# Edits to a minibinder against an EexN family lipoprotein

The target is an EexN family lipoprotein from Undibacterium, and the sequence used may represent a single domain.

Target sequence: MKNTKQILKHLLLLTIASIAACSKPYEPKTIKYYAEHIAEAKLLVDKCVPQREKIVGYVNTPQGLDCNNAIEAYQNDQWDQYQKKLQESVNKFKRPFVAPK

The site is helical, running from target V45, R52 and E53 through N68, Q75, W79 and Y82 to L86, F93 and K94. The binder has 93 residues and meets this surface mainly with its second and third helices.

Starting binder: MIDYEEVFEKLRKAVKRGTFNPIPKFLEKILEKILKKYKKSGDVEDLEEVIEQVQKKQEKIFKAFKKATLRGKEEDREELKEELVELIEFVAD

The predicted pose of the binder on its target:
């Protein structure tokens, strides 16, 4: 019975030490990196946005900075795609050919 | 008729998610209404001027949206709403 408490205490300490020893500094990727890897940026945004809402001060962490960099790169990509669609719509209007409705 | 309450609700959700979609669908609807109006009247010269103005206002909306999602301050969200209202009022005759 007494050995069970001591064993659990040692297991808890080993678990804590293992977590700390395996933790490497999180290094955020740049907006430029995510701009060149939009699929990766999208995947990270889907994972990290819920954490932004739950964790106080998340944006001040390396993970939060990484999330914001991915968000910004993804937003810029979405805006660029929209701008291309907008220009195509305007060009169609300026050069109307008879097209079936 | 555009349902502005629905647009503001979708905007609030988009800011929370940090993604630009669904704002492009709203902006596309505004452009479509402008093009239909000027196609019917045939006033192509006014259309080019209106489109340039619309594009400038849309860029301001995007910049405000980015601030609202990345900084997240209440003043940034209010600025975004103000820019969106300005576009809506510009389009309304």
């Amino acid at each position: 019975m007494k050995n069970t408490k001591q064993i659990l205490k040692h297991l808890l300490l080993l678990t804590i030490a293992s977590i700390a020893a395996c933790s490497k500094p999180y290094e955020p990727k740049t907006i430029k990196y995510y701009a060149e890897h939009i699929a990766e940026a999208k995947l990270l945004v889907d994972k990290c946005v819920p954490q932004r809402e739950k964790i106080v001060g998340y944006v001040n962490t390396p993970q939060g900075l990484d999330c914001n960099n991915a968000i910004e790169a993804y937003q810029n990509d979405q805006w660029d795609q929209y701008q291309k669609k907008l220009q195509e719509s305007v060009n169609k209007f300026k050069r109307p050919f008879v097209a079936p409705k | 008729m555009i349902d502005y309450e629905e647009v503001f609700e979708k905007l609030r959700k988009a800011v929370k998610r940090g993604t630009f979609n669904p704002i492009p669908k709203f902006l596309e609807k505004i452009l479509e209404k402008i093009l239909k109006k000027y196609k019917k009247s045939g006033d192509v010269e006014d259309l080019e001027e209106v489109i340039e103005q619309v594009q400038k206002k849309q860029e301001k909306i995007f910049k405000a949206f980015k601030k609202a999602t990345l900084r997240g301050k209440e003043e940034d969200r209010e600025e975004l709403k103000e820019e969106l209202v300005e576009l809506i009022e510009f389009v309304a005759d």

All structures and changes in binding described here come from computation, not from measurement. Each candidate is compared with the reference, the best design so far. Edits always refer to binder residues.

## I51Y

Binder I51, in helix 3, rests against target V90. Under I51Y, predicted binding is essentially unaffected. The tyrosine keeps V90, reaches target L86 and hydrogen-bonds to Q87, while binder Q55 gains a hydrogen bond to target Q83. The ring evidently fits, but the added contacts bring no clear benefit, and I51 stays.

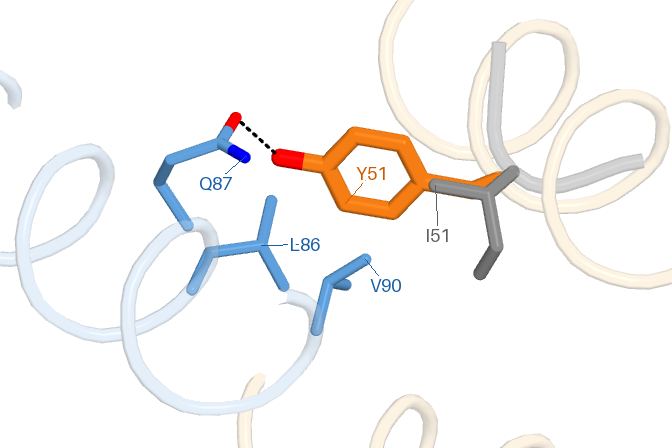
I51Y beside target L86, Q87 and V90, with the old side chain in gray, the new one in orange and target residues in blue. In every panel, a dashed line is a polar contact in that particular model; the text counts only contacts that most of the models share.

## K16E

Binder K16, in helix 1, lies against target E53. K16E has a roughly neutral influence on modelled binding. The glutamate only grazes target V49 and E53. Tolerance of a charge reversal suggests that this contact contributes little, and the reference is unchanged.

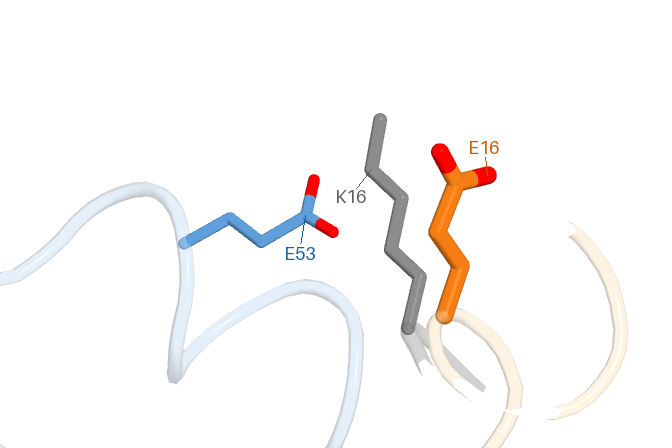
K16E with target E53.

## L35F + Q58N

Binder L35, in helix 2, touches target F93; binder Q58, in helix 3, contacts target W79 and Y82 and hydrogen-bonds to the latter. The double variant is predicted to bind about as strongly as the reference. F35 spreads across target S89, V90 and F93. The shorter N58 keeps W79 and the hydrogen bond, but both it and binder P24 lose their packing with Y82. Gains and losses may cancel, and neither edit is kept.

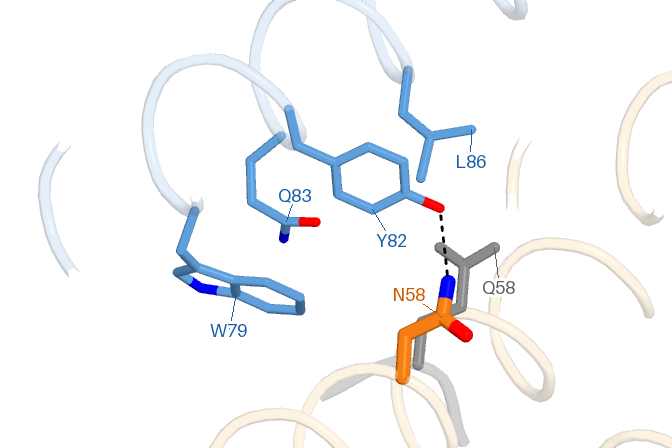
Q58N among target W79, Y82, Q83 and L86.

## L31R + K66R

Binder L31, in helix 2, meets target L86. Binder K66, in helix 3, forms a salt bridge with target E72 and a hydrogen bond to N76. Under these edits, computed binding is far worse, and both are dropped.

R31 still touches L86 and hydrogen-bonds to target S89; R66 keeps the N76 bond but loses the salt bridge. New contacts from binder L27 and V44 to target Y82 and F93, respectively, do not compensate. A charge beside hydrophobic L86 and the missing ion pair are both plausible costs, which this candidate cannot separate.

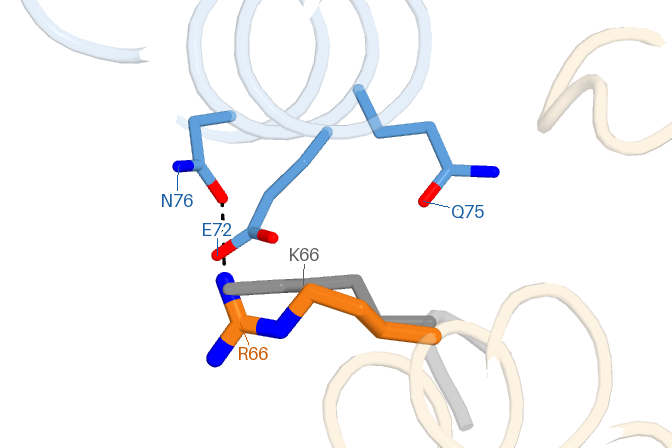
K66R with target E72, Q75 and N76.

## L70E

Binder L70, in helix 3, nestles against target N68, I71 and E72, and a backbone hydrogen bond links it to N68. L70E disfavors binding in the model and is not retained. The glutamate makes no lasting contact, and binder P24 loses target Y82. An acidic group probably suits neither the nonpolar I71 nor the like-charged E72.

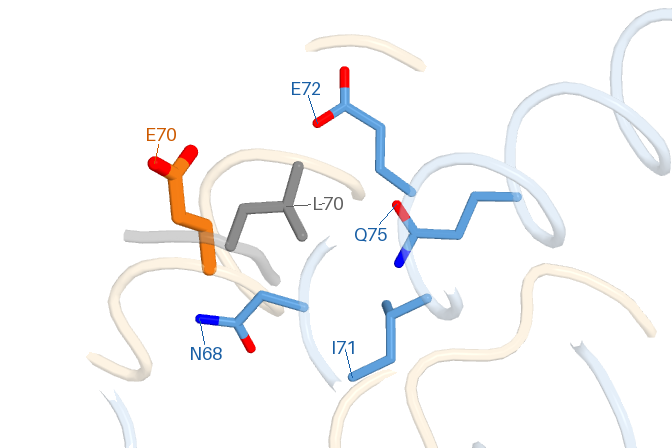
L70E with target N68, I71, E72 and Q75.

## L70W

The same leucine, which spans target N68, I71 and E72, becomes tryptophan. The L70W variant is expected to bind less strongly, so leucine stays. The indole touches N68 and hydrogen-bonds to E72, but the I71 contact and the backbone bond disappear. Binder R17, T19 and L27 gain contacts, whereas F20 loses target W79 and T69 its bond to target Q75. The bulky ring seems to shift how the binder sits.

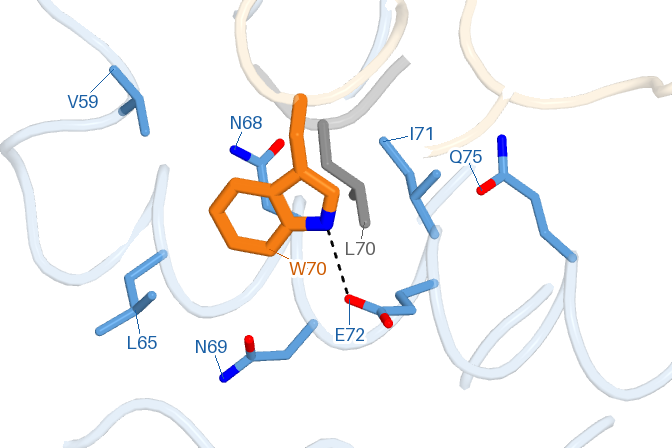
L70W with nearby target residues, including N68, I71 and E72.

## L35M + T69E

Binder L35 contacts target F93. Binder T69, in helix 3, hydrogen-bonds to target Q75 and has a backbone hydrogen bond with R52. Under this pair of edits, predicted binding is much worse, and the pair is discarded. The model cannot place the binder reliably, so no new contacts can be described. A long, charged residue may disrupt the bonds at position 69, but the methionine could also contribute.

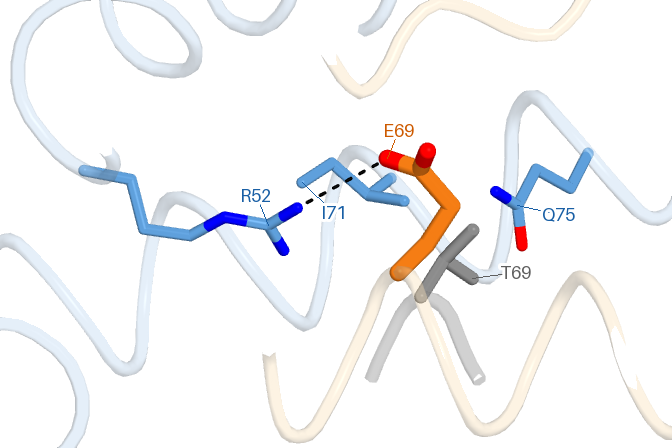
T69E with target R52, I71 and Q75.

## L70Y

Tyrosine replaces binder L70, the neighbor of target N68, I71 and E72. L70Y is predicted to disfavor binding and is set aside. The ring touches only N68. Like glutamate and tryptophan, it forfeits both I71 and the backbone hydrogen bond, suggesting that this spot needs leucine's compact, branched shape.

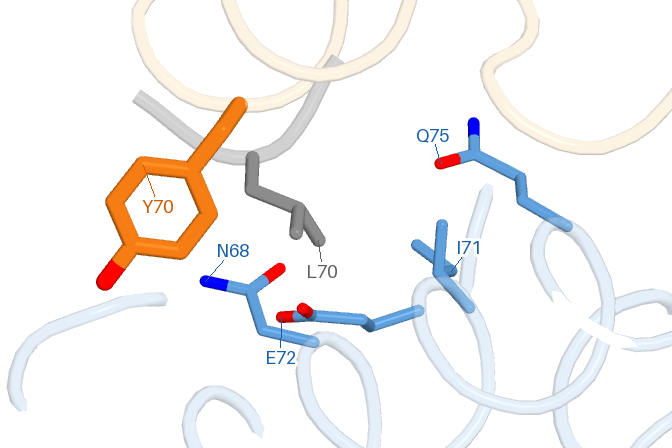
L70Y with target N68, I71, E72 and Q75.

## Q58H

Binder Q58 lies against target W79 and Y82, with a hydrogen bond to Y82. The Q58H variant binds less strongly in the model, and the reference stands. Histidine keeps only W79. The earlier asparagine preserved the hydrogen bond in a candidate with no net loss, so that bond may be what matters, although L35F complicates the comparison.

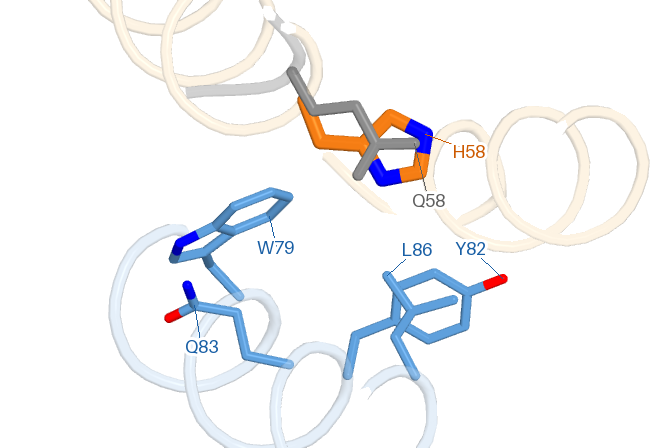
Q58H among target W79, Y82, Q83 and L86.

## K66R

Binder K66, which pairs with target E72 and hydrogen-bonds to N76, is now edited alone. Under K66R, computed binding is worse, so lysine remains. Arginine still touches E72 and bonds to N76, but again fails to form the salt bridge, probably because its charge is positioned differently. The drop is smaller than with L31R + K66R, implying that L31R adds a cost in that pair.

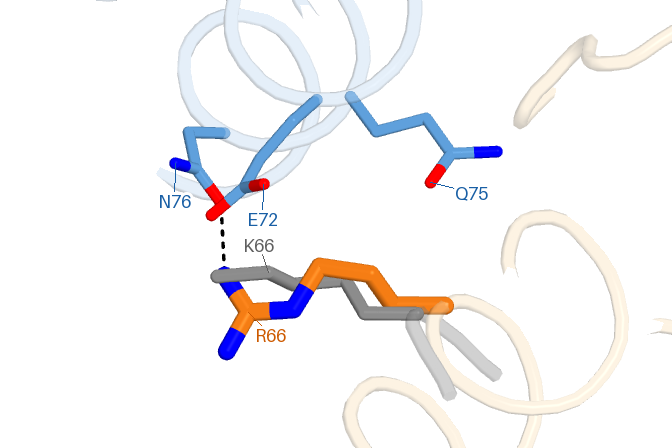
K66R with target E72, Q75 and N76.

## T19D

Binder T19, in the loop before helix 2, leans on target Y74. T19D favors binding in the prediction, and this candidate becomes the reference. The aspartate trades the Y74 contact for a hydrogen bond to target Q78. A short carboxylate is a good acceptor for a glutamine amide, which may explain the gain.

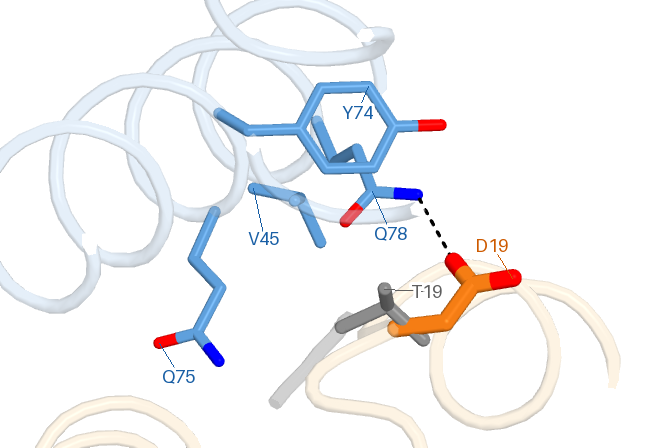
T19D with target V45, Y74, Q75 and Q78.

## F20L + V44I

Binder F20, at the start of helix 2, contacts target Q78 and W79 and has a backbone hydrogen bond with Q78. Binder V44, in helix 3, has no persistent partner. This variant is expected to bind about as strongly as the reference and is not adopted.

L20 preserves the phenylalanine's contacts, and I44 reaches target F93. Binder D19 picks up target Y74, and binder L27 gains target W79 as binder E59 loses it. An aromatic ring appears dispensable at position 20, at least alongside I44.

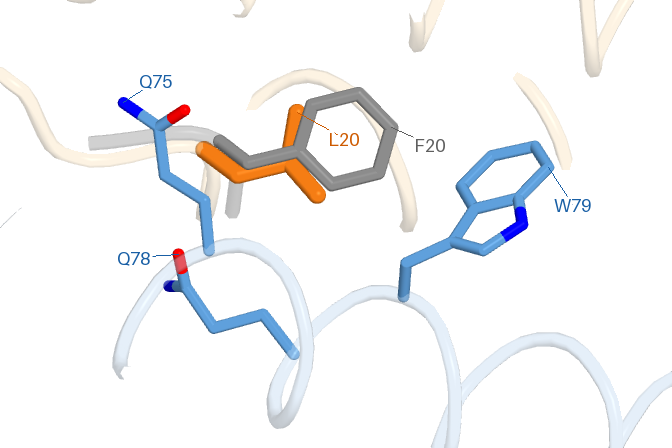
F20L with target Q75, Q78 and W79.

## K39S

Binder K39, in helix 2, sits against target F93. Under K39S, modelled binding is largely unaffected, and the reference is unchanged. Serine still touches F93, and binder K66 adds packing with target E72. Neither length nor positive charge seems necessary at position 39.

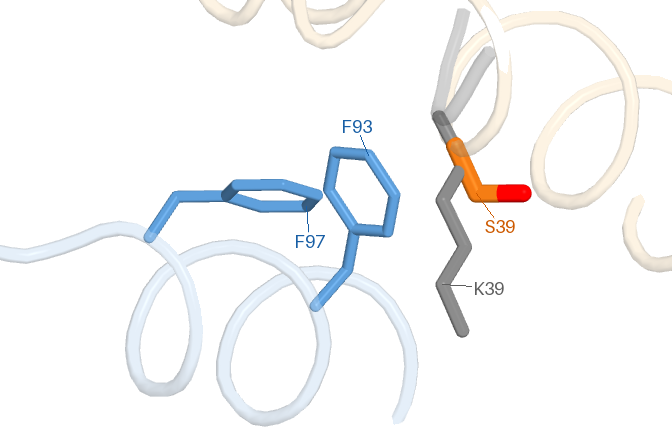
K39S with target F93 and F97.

## L27F + V44E

Binder L27, in helix 2, touches target Y82, while binder V44 makes no consistent contact. Together the edits are predicted to favor binding, and both join T19D in the reference.

F27 spans target W79 and Y82, E44 reaches target F93, and binder K66 adds packing with target E72. A phenyl ring against two aromatic residues is an attractive explanation, but neither edit is tested alone, so the credit belongs to the pair.

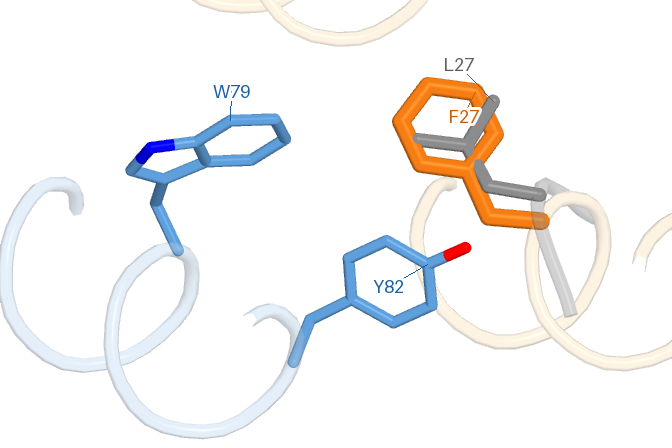
L27F with target W79 and Y82.

## G72L

Binder G72, in the loop after helix 3, has no regular contact with the target. The G72L variant is computed to bind about as strongly and is not carried forward. Leucine reaches target R52, while binder Q55 loses its packing with target Q83. A peripheral contact with a flexible, charged side chain probably offers little.

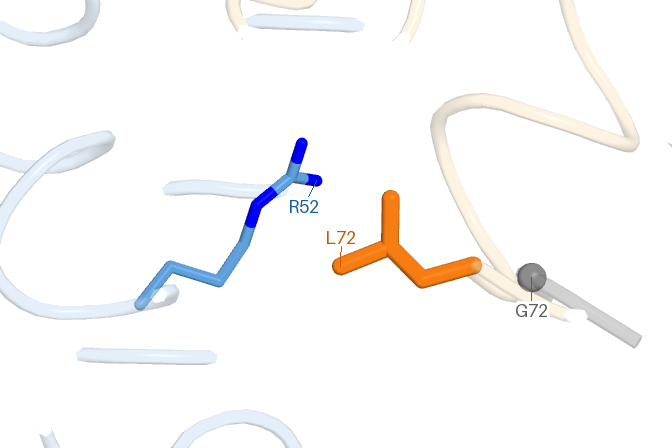
G72L with target R52.

## K36E

Binder K36, in helix 2, does not engage the target. Under K36E, predicted binding is essentially unaffected, and lysine is kept. The glutamate likewise finds no partner, as expected for a position outside the interface. Binder F20 loses a contact with target Q75, without apparent consequence.

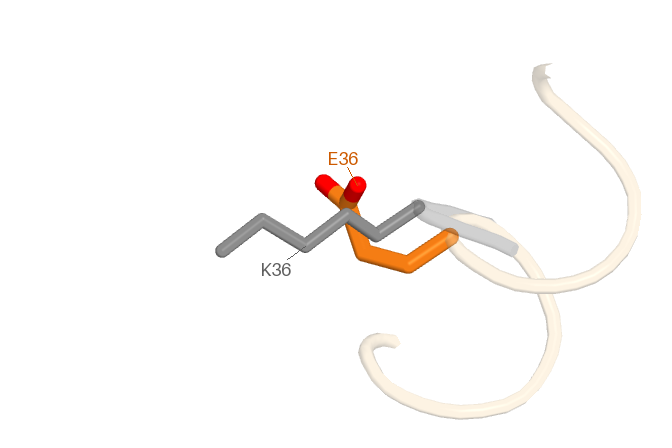
K36E, with no target residue close enough to be drawn.

## P24L

Binder P24, in helix 2, touches target Y82. P24L favors binding in the model and is added to the reference. Leucine contacts both Y82 and target Q78, and binder E28 gains target K85, although binder F20 gives up its packing with target Q75, Q78 and W79. Leucine may cover this surface better, and removing a proline may also regularize the helix.

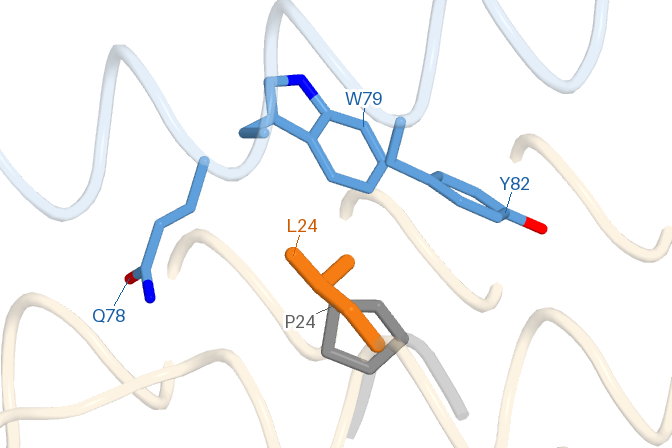
P24L with target Q78, W79 and Y82.

## T69S

Binder T69 has hydrogen bonds to target Q75 and, through the backbone, R52. The T69S variant is predicted to bind about as strongly, so threonine stays. Serine preserves both bonds, suggesting that the methyl group is dispensable. Binder K16 gains a backbone bond with target R52, while binder D19 and F20 lose their bonds to target Q78. That this costs so little is a reason for caution in crediting any single hydrogen bond.

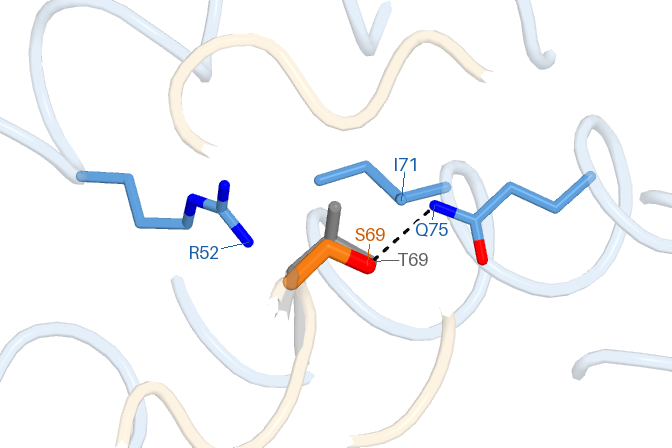
T69S with target R52, I71 and Q75.

## The final design

The best design carries T19D, P24L, L27F and V44E. Its predicted binding is far better than that of the starting binder, and its interface is modelled with confidence, although E44 no longer shows a steady contact there.

Final binder: MIDYEEVFEKLRKAVKRGDFNPILKFFEKILEKILKKYKKSGDEEDLEEVIEQVQKKQEKIFKAFKKATLRGKEEDREELKEELVELIEFVAD

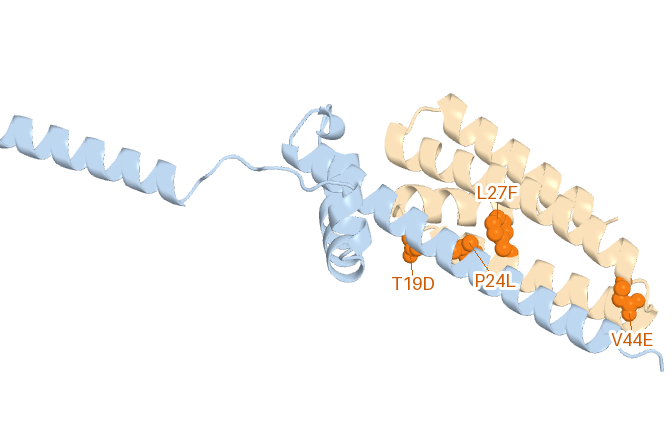
The final complex, with the target in pale blue, the binder in pale orange and side chains that differ from the start as orange spheres.

## What the predictions favor

At the center of the site, the predictions favor hydrophobic cover for target W79 and Y82, supplied by binder L24, F27 and F62, with the benefit of F27 seen only together with E44. An amide at binder position 58 maintains the hydrogen bond to target Y82, and aspartate at 19 suits target Q78.

At one end, they favor leucine at binder position 70 against target N68 and I71, lysine at 66 for the salt bridge to target E72, and a small hydroxyl-bearing residue at 69 beside target Q75. At the other, binder L31, L35, L47 and I51 cover target L86, V90 and F93, while binder E48 pairs with target K94. Binder positions 16, 36, 39, 51 and 72 tolerate the substitutions tried.

The predictions argue against glutamate or large aromatic rings at binder position 70, histidine at 58 and arginine at 66. Arginine at 31 and glutamate at 69 are also suspect, though each is tested only in a pair. Extra contacts alone do not reliably improve predicted binding.